# Editing a nanobody against a thioredoxin family protein

Our target was a thioredoxin family protein from Actinomycetes: MQQQTLRDLGVDPGSRVTLLQFSSAFCAPCRATRRVLAGVAAMVDGVEHLEVDAESHLDAVRALDVTGTPTTLIVAGGEVVQRAGGVPTRAQVLAAVAKTLESA

Our starting binder was this nanobody: QVQLQESGGGLVQPGGSLRLSCAASGSTFSDLNLGWYRQPPGKQREWVATIVDSGYTFYADSVKGRFAISRDNAKNTVYLQMNDLKPEDTAVYYCNAVRGWGSSWGQGTQVTVSS

Computed backbone of the complex, before any changes:
């Protein structure tokens, strides 16, 4: 069940939105993604950023169908509500977070 | 494909004000998420402000309280009102439109803050 996988990765059930990032070692795009996601989490109350090393969490990678790094999953209510590969801009993440918060 | 055209840049003294405009065409405006980025001389492009399609606004710390982003859906235009301008606000300002994970950029307008 996706909810248990998300809890096992450390998704805080108290957060309204989690920006769950899958990363790998030696990955400049992952560092760029980290900066964007951490910035949004710091700016918006109720949003957390959680970064997971894909290579040490292969069961979660398979369970959540993560196909590359960086990958961002937007999590609310114990479920993945949106996902995207690659490096997002701040505007893209803010738009997605706002839409997720409006739906909650 | 959304097309974006900025205007309103120029030379202004420290403490002055400018209003930037960005006209959008080629797509439905009301569902776009709009924003401004800037590139100071010799630096990487940085985020300034975003207004989402529902009207919420977000600002970089360096401009909060001085800049105001707004949109006029009837005119397909997003604005950046810049007040209390400082020399460090000197940059090329880019309009940005986002739908989903797609992104479009304008050509930029120069803002120079100098005495």
């Amino acid at each position: 069940m996706q909810q248990q996988t998300l809890r096992d990765l450390g998704v805080d059930p108290g957060s309204r939105v989690t920006l769950l990032q899958f990363s790998s070692a030696f990955c400049a795009p992952c560092r760029a993604t980290r900066r964007v996601l951490a910035g949004v989490a710091a700016m918006v109350d109720g949003v957390e950023h959680l970064e997971v090393d894909a290579e040490s969490h292969l069961d979660a990678v398979r369970a959540l169908d993560v196909t590359g790094t960086p990958t961002t999953l937007i999590v609310a209510g114990g479920e993945v509500v949106q996902r995207a590969g690659g490096v997002p801009t701040r505007a893209q993440v803010l738009a997605a977070v706002a839409k997720t918060l409006e739906s909650a | 494909q959304v097309q974006l055209q900025e205007s309103g840049g120029g030379l202004v003294q420290p403490g002055g004000s400018l209003r930037l405009s960005c006209a959008a065409s080629g797509s439905t405006f009301s569902d776009l998420n709009l924003g401004w980025y800037r590139q100071p001389p010799g630096k990487q492009r940085e985020w300034v402000a975003t207004i989402v399609d529902s009207g919420y606004t977000f600002y970089a710390d360096s401009v909060k309280g001085r800049f105001a982003i707004s949109r006029d859906n009837a005119k397909n235009t997003v604005y950046l009102q810049m007040n209390d301008l400082k020399p460090e606000d000197t940059a090329v300002y880019y309009c940005n439109a986002v739908r989903g994970w797609g992104s479009s950029w304008g050509q930029g307008t120069q803002v120079t803050v100098s005495s």

The site was a largely helical, nonpolar surface. Numbering each chain sequentially, binder Trp47 and Phe58 lay against target Met43 and Leu94, while binder Trp101, in CDR3, met target Gln82, Ala84, Pro88 and Gln92. Hydrogen bonds joined binder Tyr37 to the backbone of target Ala91, and binder Ser54 to target Glu102.

All the structures and binding effects here were predicted, not measured.

## 1. Ser103Asp

Applied to the starting design, Ser103Asp strongly favored predicted binding. This CDR3 serine had only grazed target Gln92; aspartate grazed Thr89 too. Elsewhere, binder Val98 gained target Ala91, and binder Tyr56 lost target Glu102. Such light contacts hardly explained so large a gain, but the variant became the running best.

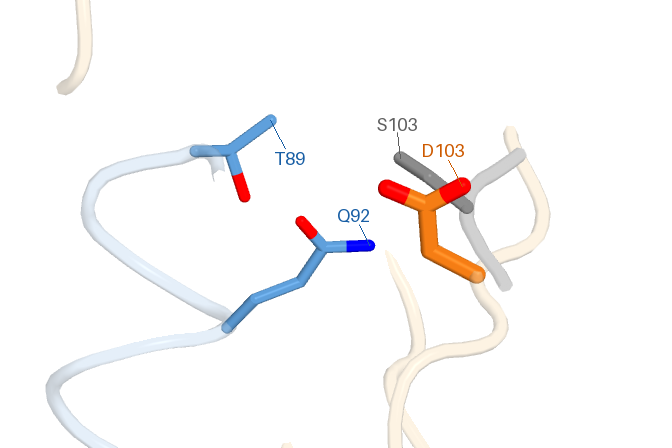
Ser103Asp beside target Thr89 and Gln92, with the old side chain gray, the new one orange and target residues blue. Throughout, dashed lines are the polar contacts of just the one model drawn; only those that persist from model to model count as bonds in the text.

## 2. Phe58Tyr

For Phe58Tyr, the prediction was weakened binding relative to the running best. The CDR2 ring left target Met43 and Leu94 for Leu101, and binder Tyr37 lost its hydrogen bond. Perhaps the added hydroxyl suited that nonpolar patch poorly.

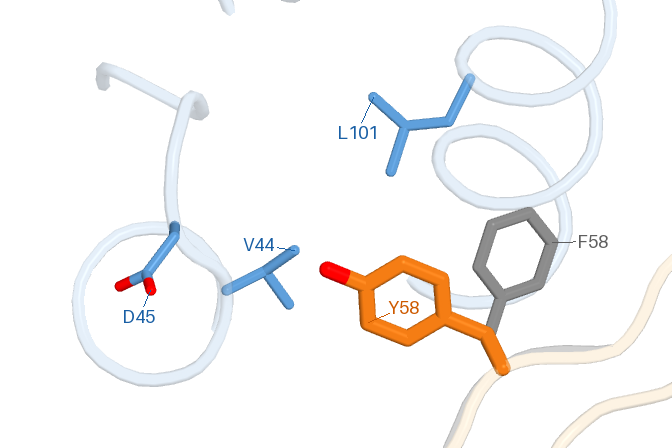
Phe58Tyr with target Val44, Asp45 and Leu101, the old binder laid onto the new pose.

## 3. Asn96Lys

The computed affinity with Asn96Lys trailed that of the running best by a wide margin. Asparagine, at the base of CDR3, had just brushed target Ala91. A long, charged lysine may not have fitted there, but the variant had no reliable pose to examine.

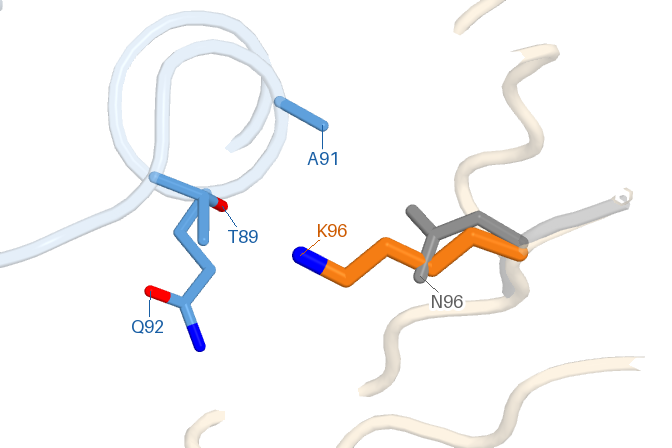
Asn96Lys laid onto the earlier design's pose, with target Thr89, Ala91 and Gln92.

## 4. Thr50Met + Trp101Ile

The Thr50Met + Trp101Ile variant was predicted to bind far less strongly than the running best. Methionine in CDR2 settled against target Leu94 and Ala95. Isoleucine kept the backbone hydrogen bond to target Gln92 but lost tryptophan's packing against Ile74, Ala84, Pro88, Gln92, Val93 and Ala96. Losing that broad ring seemed the likelier cause, though neither edit was tried alone.

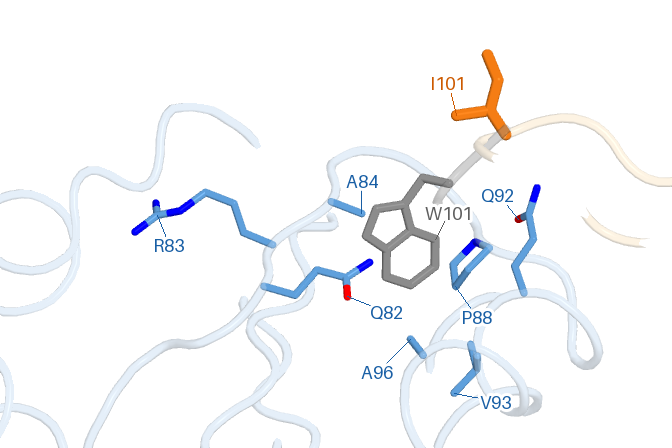
Trp101Ile with target Gln82, Ala84, Pro88, Gln92, Val93 and Ala96.

## 5. Leu34Met + Thr57Ile

Leu34Met + Thr57Ile came out as a predicted improvement on the running best. Neither position, in CDR1 and CDR2 respectively, touched the target steadily before or after, although binder Phe58 gained target Val44. The effect was presumably indirect. Both edits were carried forward.

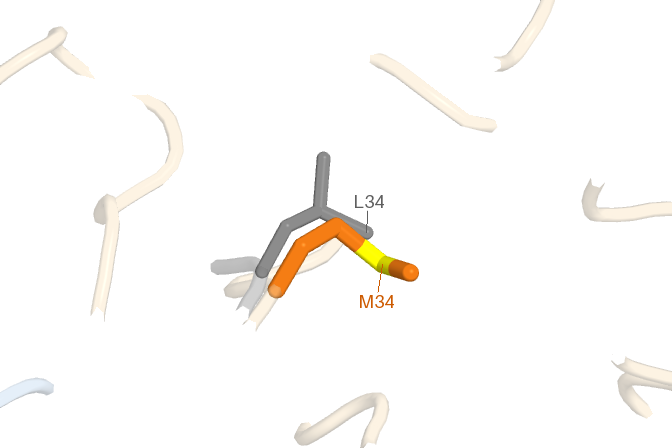
Leu34Met, with no target residue close enough to draw.

## 6. Tyr59Ile + Val98Ala

Applied to the running best, Tyr59Ile + Val98Ala strongly disfavored modelled binding. The CDR2 tyrosine had skimmed target Met43, and the CDR3 valine had rested on target Ala91 and Gln92. Shrinking either could have removed support; no dependable pose emerged to show how.

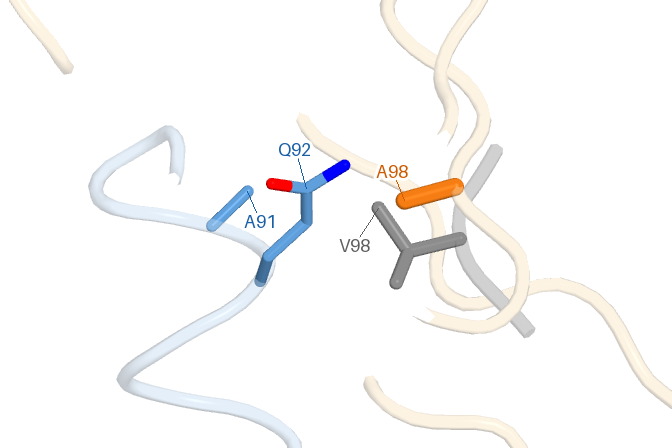
Val98Ala with target Ala91 and Gln92.

## 7. Ser54Ala

For Ser54Ala, the prediction was greatly weakened binding relative to the running best. Without its hydroxyl, this CDR2 residue could no longer hydrogen-bond to target Glu102, which probably explained the drop. Binder Phe58 also lost target Val44.

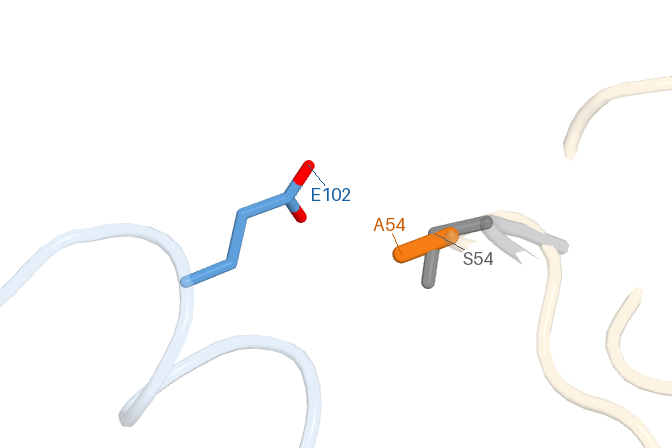
Ser54Ala with target Glu102.

## 8. Asp103Gln

The predicted affinity with Asp103Gln roughly equalled that of the running best. Glutamine turned light touches into a hydrogen bond to target Thr89 and packing against Gln92, while binder Trp101 lost target Ile74. That loss, or the missing charge, may have offset the gains. Aspartate stayed.

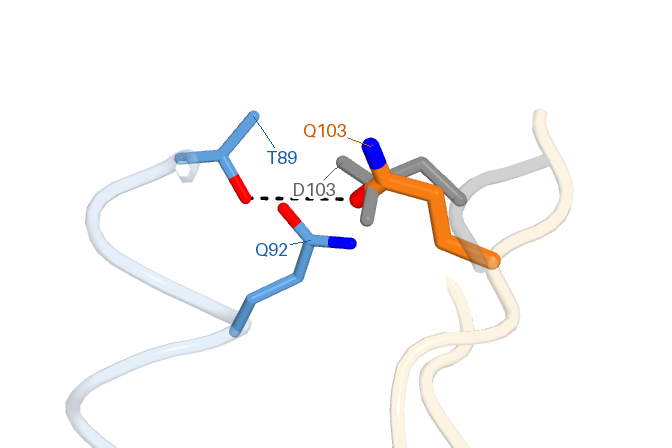
Asp103Gln with target Thr89 and Gln92.

## 9. Ser54Gly

The Ser54Gly variant was expected to bind far less strongly than the running best. Again the hydrogen bond to target Glu102 vanished, this time with no contact lost elsewhere. Glycine and alanine thus both pointed to the serine hydroxyl.

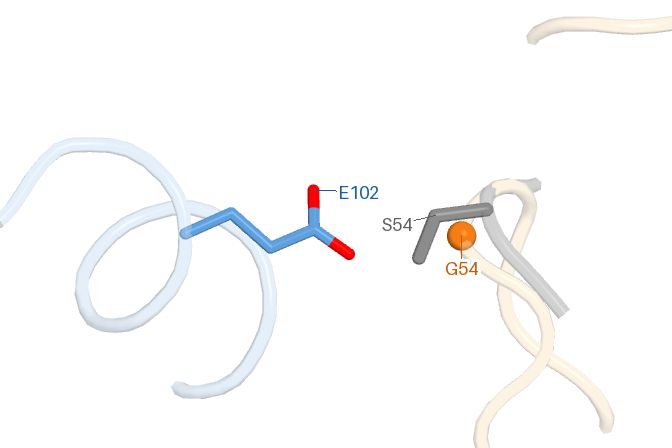
Ser54Gly with target Glu102.

## 10. Gly102Leu + Asp103Phe

Gly102Leu + Asp103Phe was a large computed regression from the running best. Both original CDR3 residues had lightly touched target Gln92, and the aspartate Thr89 as well. Bulky, nonpolar replacements may have crowded this polar edge, though the pose was too uncertain to say.

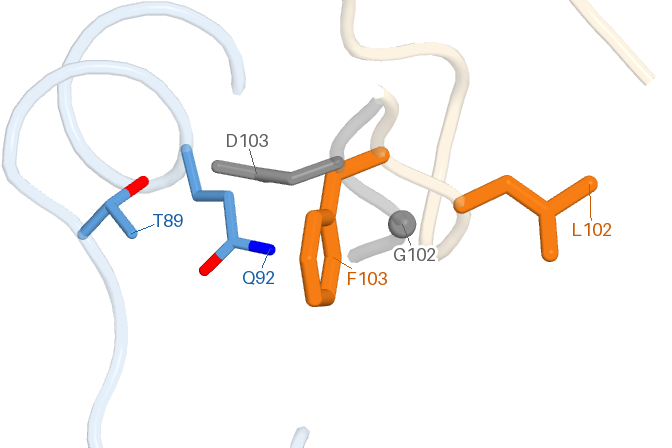
Gly102Leu + Asp103Phe laid onto the earlier design's pose, with target Thr89 and Gln92.

## 11. Phe58Tyr

Applied to the running best, now carrying Met34 and Ile57, Phe58Tyr disfavored predicted binding. Tyrosine kept target Val44 but again lost Met43 and Leu94, and binder Tyr37 again lost its hydrogen bond. The repeat strengthened the case against a hydroxyl here.

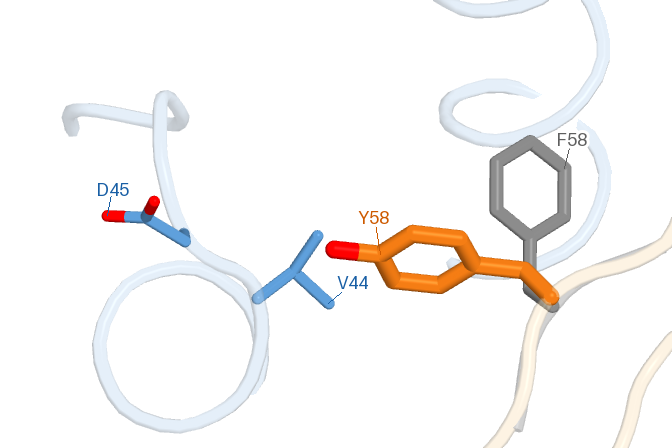
Phe58Tyr with target Val44 and Asp45, the old binder laid onto the new pose.

## 12. Ser54His + Tyr59Val

For Ser54His + Tyr59Val, modelled binding was much weaker than for the running best. Histidine leaned on target Glu102 without replacing serine's hydrogen bond, and valine gave up tyrosine's faint contact with target Met43. Binder Asp53 gained a salt bridge to target Lys99, but binder Tyr37, Trp47 and Phe58 all lost contacts. Either edit could have contributed.

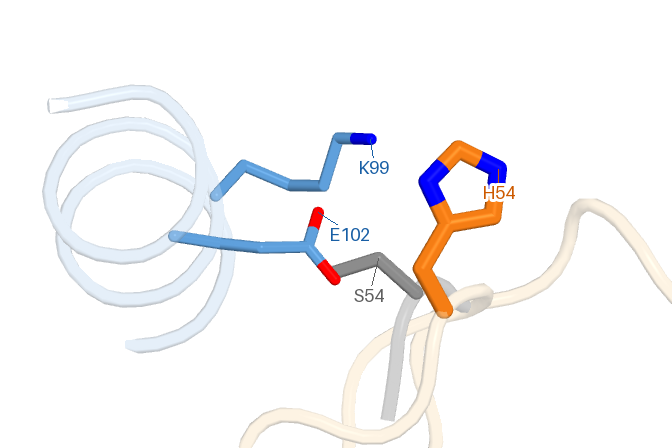
Ser54His with target Lys99 and Glu102, the old binder laid onto the new pose.

## 13. Phe58Tyr + Trp101Leu

The expected affinity with Phe58Tyr + Trp101Leu fell far short of the running best's. The pose shifted, and tyrosine once more left target Met43 and Leu94. Leucine retained only the backbone hydrogen bond to target Gln92. Since tyrosine alone had cost less, losing tryptophan's packing probably added to the damage.

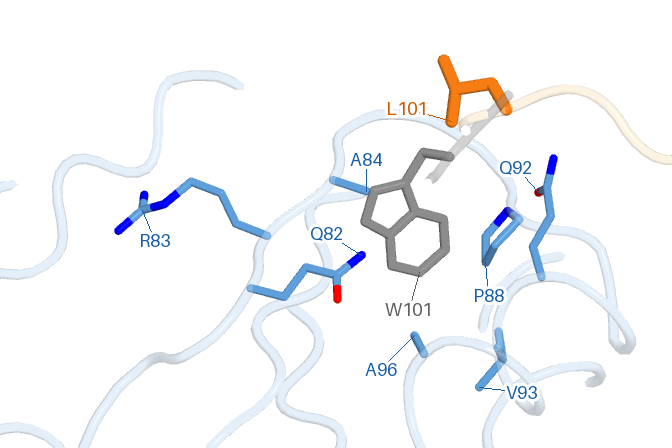
Trp101Leu with target Gln82, Ala84, Pro88, Gln92, Val93 and Ala96.

## 14. Phe58Trp + Asp103Glu

Phe58Trp + Asp103Glu gave a computed improvement on the running best. Unlike tyrosine, tryptophan held target Met43, Val44 and Leu94 together. Glutamate, longer than aspartate, hydrogen-bonded to target Thr89 and pressed against it and Gln92. The larger ring may have helped, or having glutamine's reach with aspartate's charge, or both. Both edits were kept.

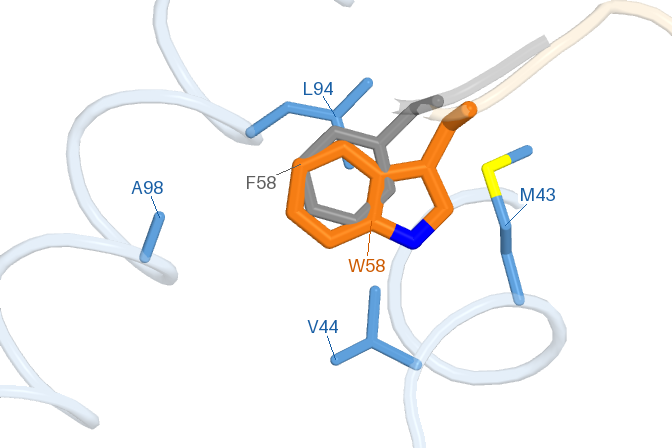
Phe58Trp with target Met43, Val44, Leu94 and Ala98.

## 15. Ser54Ala + Trp101Met

Applied to the running best, Ser54Ala + Trp101Met heavily disfavored predicted binding. Alanine touched target Glu102 without a hydrogen bond. Methionine kept target Gln82, Ala84 and Gln92 but lost Ile74 and Pro88. Ser54Ala had already been very costly alone, so methionine's share remained unclear.

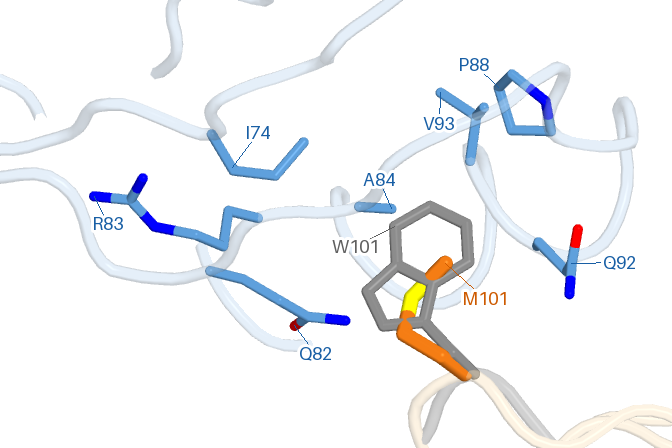
Trp101Met with target Ile74, Gln82, Ala84, Pro88 and Gln92.

## 16. Thr50Ile + Tyr56Phe

For Thr50Ile + Tyr56Phe, the prediction was sharply weakened binding relative to the running best. Each edit removed a CDR2 hydroxyl. Isoleucine still met target Leu94, and phenylalanine added target Ala98 and Leu101 to Glu102. However, binder Tyr37 lost its hydrogen bond, binder Asn33 left target Ala95, and binder Trp47 left target Met43. Those losses apparently outweighed the new packing.

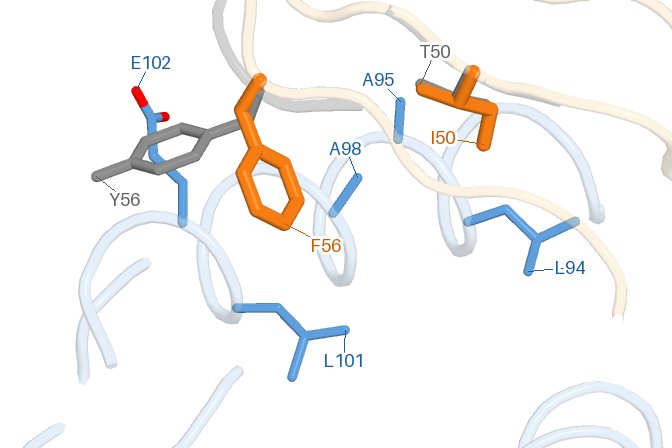
Thr50Ile + Tyr56Phe with target Leu94, Ala95, Ala98, Leu101 and Glu102, the old binder laid onto the new pose.

## 17. Tyr56Arg

The modelled affinity with Tyr56Arg exceeded that of the running best. Tyrosine had lain against target Glu102, whereas arginine merely brushed target Val44 and Leu101. Its positive charge might have eased repulsion between binder Asp53 and target Glu102, but the contacts alone did not explain the gain. The edit was carried forward.

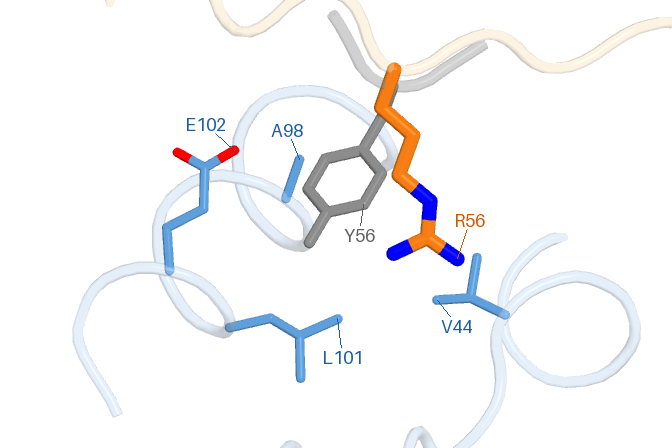
Tyr56Arg with target Val44, Ala98, Leu101 and Glu102.

## 18. Asn33Lys + Ser54Gly

The Asn33Lys + Ser54Gly variant was predicted to bind far less strongly than the running best. In a different pose, the CDR1 lysine traded asparagine's packing on target Ala95 for glancing contacts with Val81, Gln82, Lys99 and Thr100. Glycine lost target Glu102 and had been damaging alone, so lysine's own cost was uncertain.

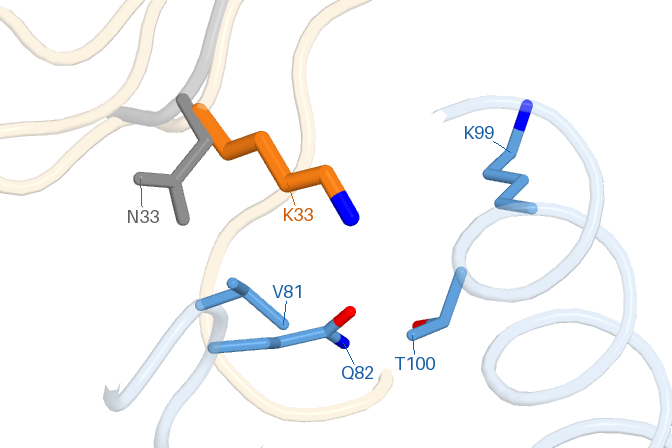
Asn33Lys with target Val81, Gln82, Lys99 and Thr100, the old binder laid onto the new pose.

## What the target wanted

The overall best was variant 17, carrying Leu34Met + Tyr56Arg + Thr57Ile + Phe58Trp + Ser103Glu. Its interface was confidently modelled, and its predicted binding far exceeded the starting design's.

Its sequence was: QVQLQESGGGLVQPGGSLRLSCAASGSTFSDLNMGWYRQPPGKQREWVATIVDSGRIWYADSVKGRFAISRDNAKNTVYLQMNDLKPEDTAVYYCNAVRGWGESWGQGTQVTVSS

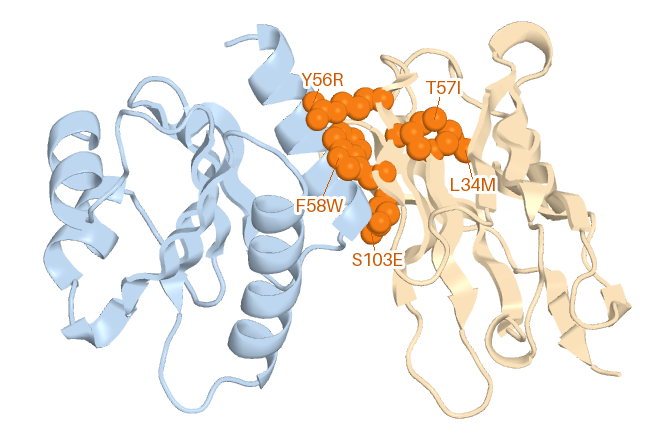
The final complex, target pale blue and binder pale orange, with side chains that differ from the start as orange spheres.

So what did the predictions favor? First, broad rings on the nonpolar surfaces: binder Trp101 across target Ile74, Ala84 and Pro88, and tryptophan or phenylalanine at binder position 58 against target Met43, Val44 and Leu94. Second, well-placed polar groups: binder Ser54 hydrogen-bonding to target Glu102, and an acidic residue or glutamine at binder position 103 beside target Thr89 and Gln92. They also favored binder Arg56 and the Met34 and Ile57 pair, for less evident reasons.

They disfavored tyrosine at binder position 58, lysine at 96 and losing the hydroxyl at 54. Smaller residues at 98 or 101 and bulky nonpolar ones at 102 and 103 also fared poorly, though only paired edits tested them. Finally, the predictions favored preserving the framework contacts of binder Tyr37 and Trp47: new contacts elsewhere repeatedly failed to rescue variants that lost them.